The target was a T9SS type A sorting domain-containing protein from Ignavibacteriota, possibly a single domain of it.

Target sequence: MSVSLTDSTDVTTLVTTPYSNLDGISLDRNDHVYCSSYSGNLVFRYDINFASSPAVVVNTGLSAPADIYVNRGTDTLAVPNAGNNTVSFIPLTVPTTIQQTNNIADGYSLKQNYPNPFNPSTNISFEIKKKGLVTLKVYDILGNEVASLVNEELNSGSYNITFDASNFTSGVYFYELRSGSFKDTKKMLLVK

Starting minibinder: EKYLLFRYKDGKATAVPVDSDLSDEEMEAAIEKLAGKPKKIFPITLNPEKNTLDVPVAEYDEDGNQIGPAKILRANLKGFKSDFLFRYKLD

Here is the predicted structure of the unmutated complex.
Amino acid sequence: MSVSLTDSTDVTTLVTTPYSNLDGISLDRNDHVYCSSYSGNLVFRYDINFASSPAVVVNTGLSAPADIYVNRGTDTLAVPNAGNNTVSFIPLTVPTTIQQTNNIADGYSLKQNYPNPFNPSTNISFEIKKKGLVTLKVYDILGNEVASLVNEELNSGSYNITFDASNFTSGVYFYELRSGSFKDTKKMLLVK
Amino acid sequence: EKYLLFRYKDGKATAVPVDSDLSDEEMEAAIEKLAGKPKKIFPITLNPEKNTLDVPVAEYDEDGNQIGPAKILRANLKGFKSDFLFRYKLD
């Protein structure tokens, strides 16, 4: 058996991550990068360009998650749990396509989610006055980013997006809209 | 650790930290010796359409405790046609 080197000298650091003990890594069908944190009992994801903080994909029902696999055909995440010798199969929450509901908005706004409390899905509406980069992120009570619902350039208009928290624990979450100098944060309550 | 050894063989991809410059034979032996030992093999994932390999790396002490932050690295594999073994020098 022979081993040969290929031209593979281009190795770069994509990101320094805030999570520790990363025991698994996998890609979804859009090439988003998922990692498990053995010590944190969670799986997180970066988008393809690593431009923002990672989002928590699942933080409940895991016990020392190890090697993970994302099935690109079924959008299902398999998480081997070394802590109790089980495997969790978790349907991935595909980021909801952002729906533009109006072509022109007179200002920026972030509306209260509906329903609230919610189980497990809720809708978040917002308005963008001027074309630019828009982020809409979800945080837990400790201030950890647990989801990134919008991270792209959007035209002026009104928008609606669904947040599906099926893989999250019940509790209080915050969602923050940023666009240019505009920033607003609201609270929502997941009751399962 | 000064180097990562990257190996792809029989549909499996592996990244292993080592402290020294190794020959190809020594690298293969190092990977097999470390197989199954905790915190001595980093998980990796391949994107064969893009010819890339991603690996989350960190330093660990002898007890398996992480020292410092974790990073995600990407290797661009040009000509991904067969089994390979190469090393990358860490900072």

Nothing was assayed; all structures and effects on binding are model predictions.

The first variant combined E28L, P56V and F80L in the binder. Glu28, in helix 1, had grazed target Val3; Pro56, in strand 4, had packed against target Leu22 and Ile25; and loop residue Phe80 had no lasting contact. Predicted affinity rose above that of the starting design, and all three mutations were kept. Val56 held the same hydrophobic partners, while Leu28 and Leu80 made no stable contact. Valine may suit a strand better than proline, but no mutation was tested alone.

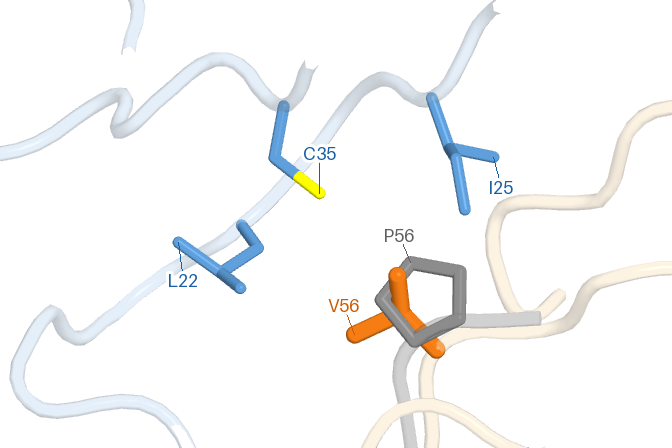
P56V beside target Leu22, Ile25 and Cys35, with the old side chain gray, the new one orange and target residues blue. In every panel, a dashed line is a polar contact in that particular model; the text follows the consensus of the predictions, so the two can differ.

The next variant carried A70E, K71R and L77V. Loop residue Ala70 had hydrogen-bonded through its backbone to target Thr17 and rested on Leu22. Lys71, in strand 5, had lain against target Thr13 and Thr16, and loop residue Leu77 had no regular partner. The modelled interface was less stable than in the best design so far, and the mutations were dropped. Glu70 added contacts with target Ser20 and Asn21 and hydrogen bonds to the Asn21 and Leu22 backbone, Arg71 kept its partners, and Val77 gained none. However, binder Gln66 left target Ser20 and binder Lys78 lost its salt bridge to target Asp10, which may have outweighed the additions.

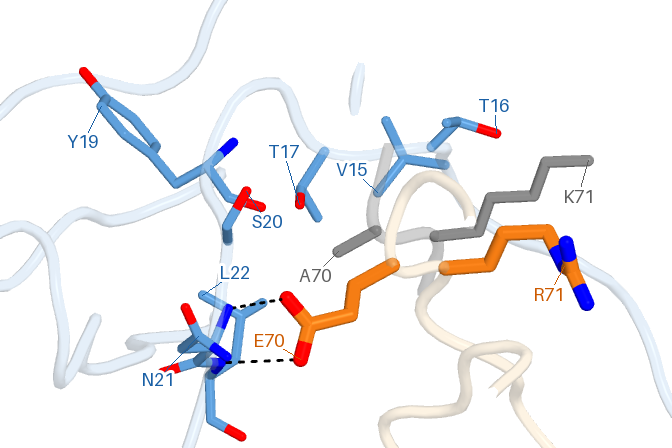
A70E and K71R with target Val15 to Thr17 and Tyr19 to Leu22.

P43K, K78Q and L85Q came together. In the binder's loops, Pro43 had packed on target Asp23 and Gly24, and Lys78 had paired with target Asp10. Leu85, in strand 6, had shared a backbone hydrogen bond with target Ser4. The variant gave a large predicted affinity loss and was discarded. It could not be placed reliably on the target. Losing proline's rigidity, a salt bridge or a hydrophobic side chain could each have contributed.

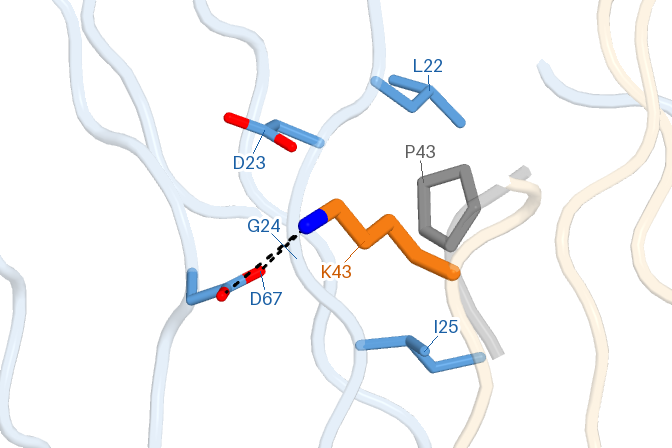
P43K near target Leu22 to Ile25 and Asp67.

I44S changed a strand 3 residue that had only brushed target Ile25. Computed affinity stood above that of the best design so far, and the mutation was carried forward. Ser44 touched Ile25 just as lightly. Elsewhere, binder Leu85 gained packing on target Val3 and binder Leu73 lost it on Thr13, so the benefit may have been indirect.

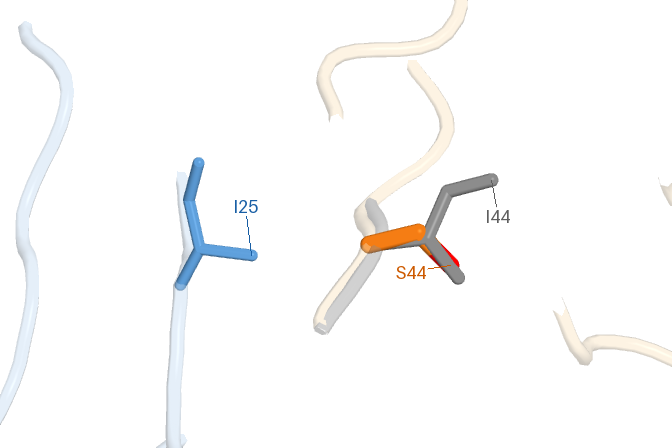
I44S beside target Ile25.

F86E replaced a strand 6 ring that had packed against target Thr6 and Val11. The interface was predicted to be less stable, and Phe86 stayed. Glu86 found no lasting partner and the binder shifted, with its Asp24, Leu28 and Ile31 losing contact with target Leu5 or Val3. A charged group probably suited this largely nonpolar spot poorly.

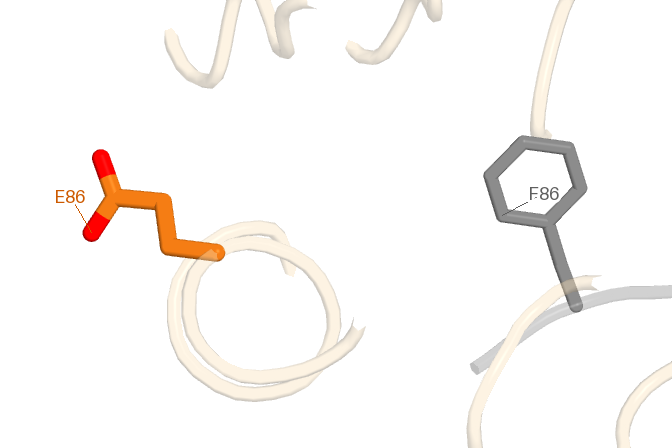
F86E, with the earlier binder laid onto the new pose and no target residue close enough to draw.

F86H put a different side chain in place of the same ring on target Thr6 and Val11. This gave a predicted affinity loss and was not kept. His86 made no stable contact, and the pose shifted with the same losses as for glutamate. A smaller, polar ring apparently could not replace phenylalanine.

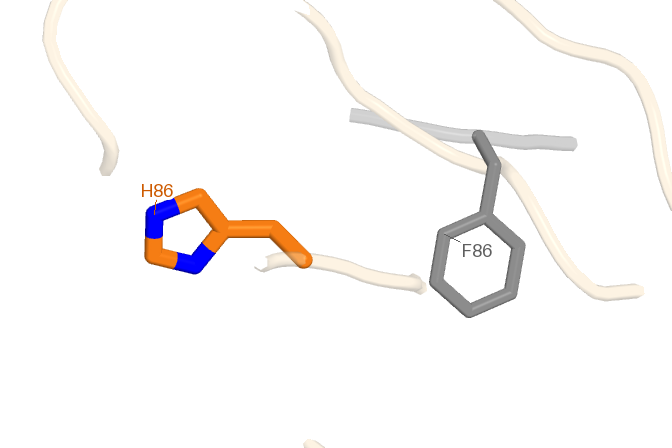
F86H, with the earlier binder laid onto the new pose and no target residue near enough to show.

L73I altered a strand 5 residue that had packed on target Val11. Expected affinity exceeded that of the best design so far, and Ile73 was retained. It touched target Val11 through Leu14 only lightly, so direct packing did not explain the gain. Beta-branched residues favor strands, and isoleucine may have steadied this one where it paired with the target's backbone.

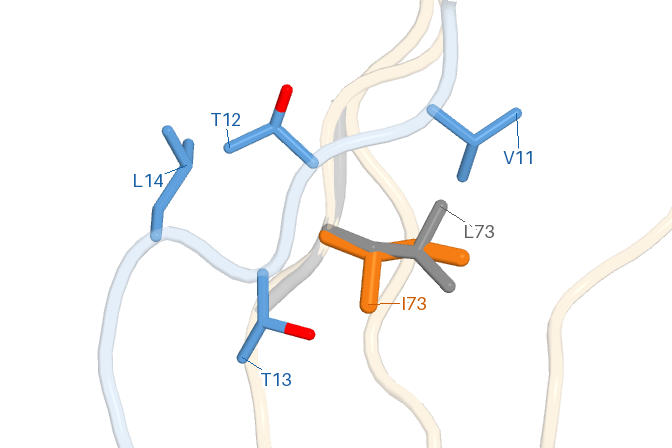
L73I along target Val11, Thr12, Thr13 and Leu14.

A75V enlarged a strand 5 residue that had grazed target Asp10 and Val11. The modelled interface was about as stable as before, so Ala75 remained. Val75 packed on Val11 and binder Leu85 gained a hydrogen bond to target Thr6, but binder Asn76 lost hydrogen bonds to target Thr6 and Asp10. These changes may have cancelled out.

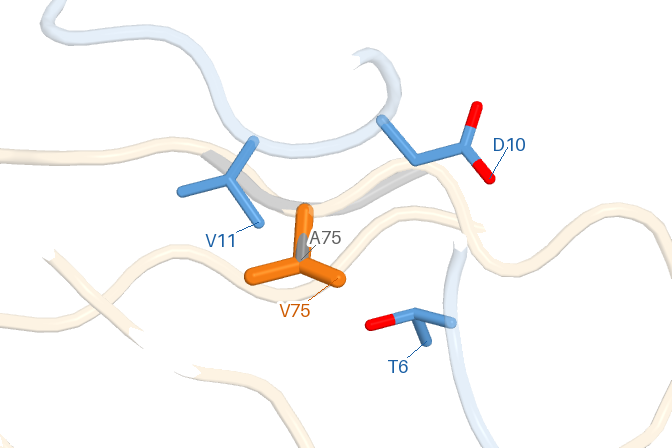
A75V with target Thr6, Asp10 and Val11.

S20E added a charge at a binder loop position with no regular target contact. Predicted affinity was essentially unchanged, and the mutation was left out. Glu20 also stayed clear of the target, which probably explained the indifference, although binder Asn76 lost its bond to target Thr6.

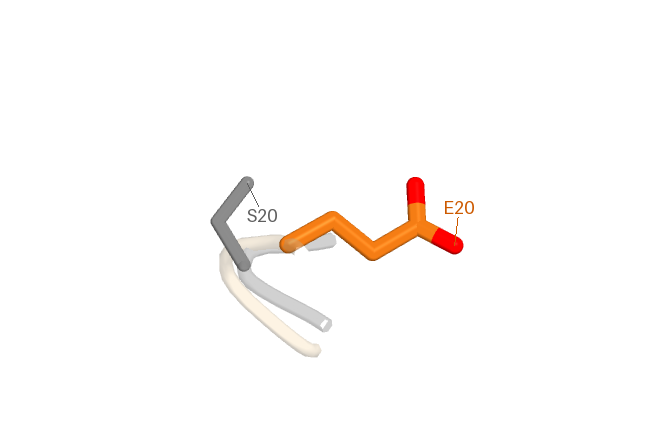
S20E, with no target residue close enough to draw.

F86Y added a hydroxyl to the ring that had rested on target Thr6 and Val11. Computed affinity fell far below that of the best design so far, and Phe86 again stayed. Tyr86 kept both partners, but binder Asp83 left target Val3 and Asn76 lost the same bonds as with A75V. Those changes hardly explained so large a drop. Taken with glutamate and histidine, the result suggested a site intolerant of polar groups.

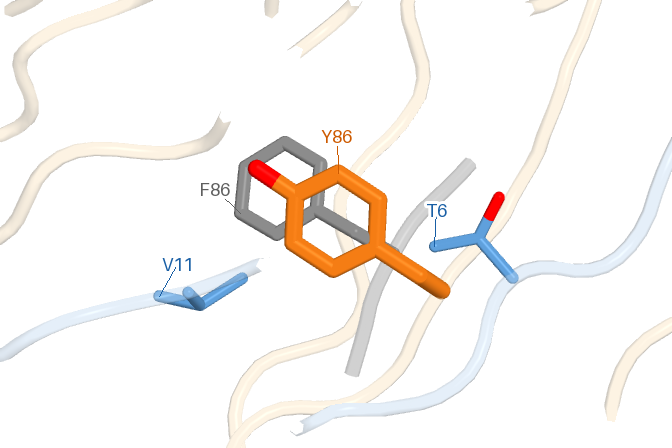
F86Y against target Thr6 and Val11.

N47D changed a strand 3 residue that had packed on target Leu27 and hydrogen-bonded to Asp31. The interface was predicted to be about equally stable, and Asn47 was kept. Asp47 formed a salt bridge with target Arg72 but sat near the like charge of Asp31, and binder Thr45 lost contact with Leu27. Attraction and repulsion plausibly balanced.

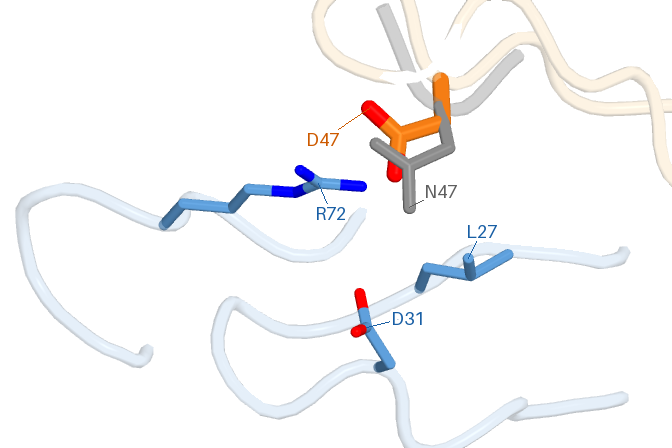
N47D among target Leu27, Asp31 and Arg72.

T45V swapped a hydroxyl for a methyl in strand 3, where Thr45 had lain on target Ile25, Ser26 and Leu27. The prediction was affinity parity, so the mutation was not adopted. Val45 kept all three partners, suggesting that shape mattered more here than the hydroxyl.

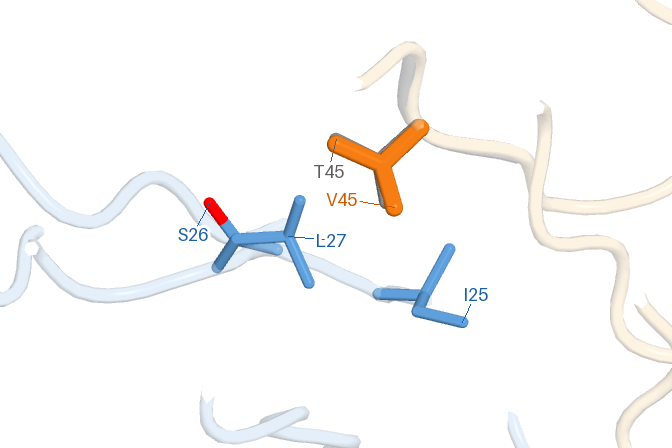
T45V over target Ile25, Ser26 and Leu27.

E32A trimmed a helix 1 residue that had no lasting target contact. Expected affinity stood level with that of the best design so far, and Glu32 remained. Ala32 made no contact either, so the charge seemed unimportant. Binder Asn76 again lost its bond to target Thr6 without evident cost.

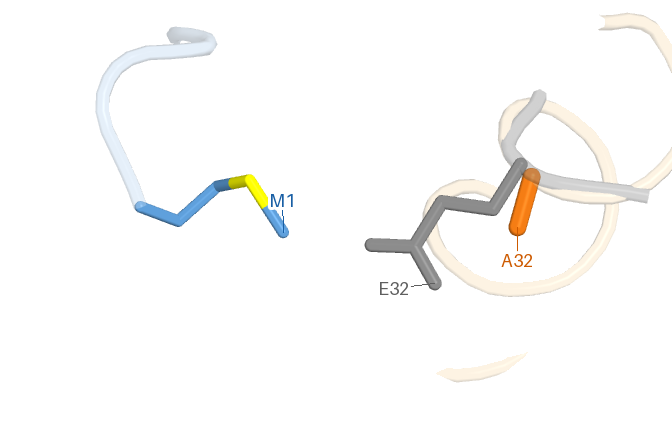
E32A near target Met1.

E49Y replaced a loop residue that had just reached target Arg72. The modelled interface was about as stable as before, and the mutation was set aside. Tyr49 packed on Arg72, as aromatic rings often do, while binder Asn76 lost hydrogen bonds to target Thr6 and Asp10. The added packing seemed to offer no net benefit.

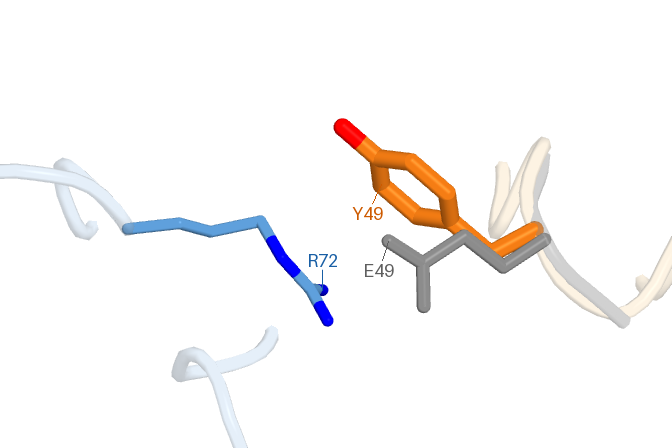
E49Y beside target Arg72.

K71R, R74Y and L85E were made together. In strand 5, Lys71 had packed on target Thr13 and Thr16, while Arg74 had lain on target Leu14 and paired its backbone with Thr12. Leu85 had packed on target Val3 and Leu5, with backbone bonds to Ser4 and Thr6. The variant gave a large predicted affinity loss and was discarded. No dependable pose emerged. Placing a charge against Val3 and Leu5 was a plausible cause, though the other mutations could not be excluded.

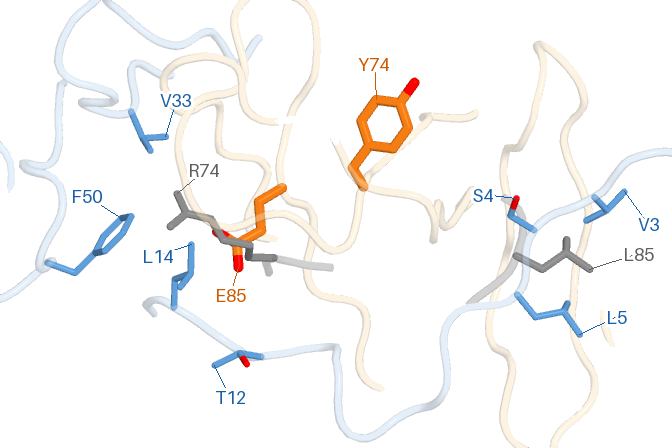
R74Y and L85E, laid onto the earlier design's pose, with target Val3 to Leu5, Thr12, Leu14, Val33 and Phe50.

The best design overall carried E28L, I44S, P56V, L73I and F80L. It had a confidently modelled interface and was predicted to bind far better than the start.

Final sequence: EKYLLFRYKDGKATAVPVDSDLSDEEMLAAIEKLAGKPKKIFPSTLNPEKNTLDVVVAEYDEDGNQIGPAKIIRANLKGLKSDFLFRYKLD

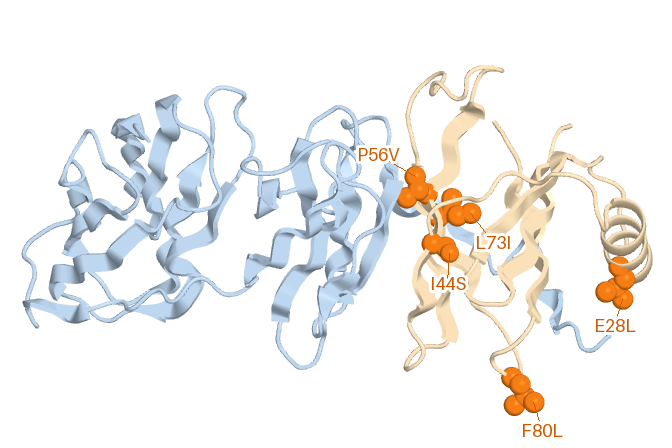
The final complex, with the target pale blue, the binder pale orange and side chains that differ from the start as orange spheres.

The predictions favored a binder that paired its backbone with two target stretches: binder Ala70, Ile72, Arg74 and Asn76 along target Asp10 to Thr17, and binder Asp83 and Leu85 along target Ser4 to Thr6. Nonpolar side chains accompanied this pairing, with Ile72 on target Val15, Cys35 and Tyr46, Leu85 on target Val3 and Leu5, and Val56 on target Leu22 and Ile25. Isoleucine was preferred to leucine at binder position 73, and serine to isoleucine at 44, while threonine and valine served equally at 45. Binder Lys50 and Lys78 complemented target Asp31 and Asp10.

The clearest preference was for phenylalanine at binder position 86, against target Thr6 and Val11, where glutamate, histidine and especially tyrosine were disfavored. Polar replacements for Leu85 also looked risky, although they were only tried in combination. New contacts at binder positions 47, 49 and 75 brought no predicted advantage.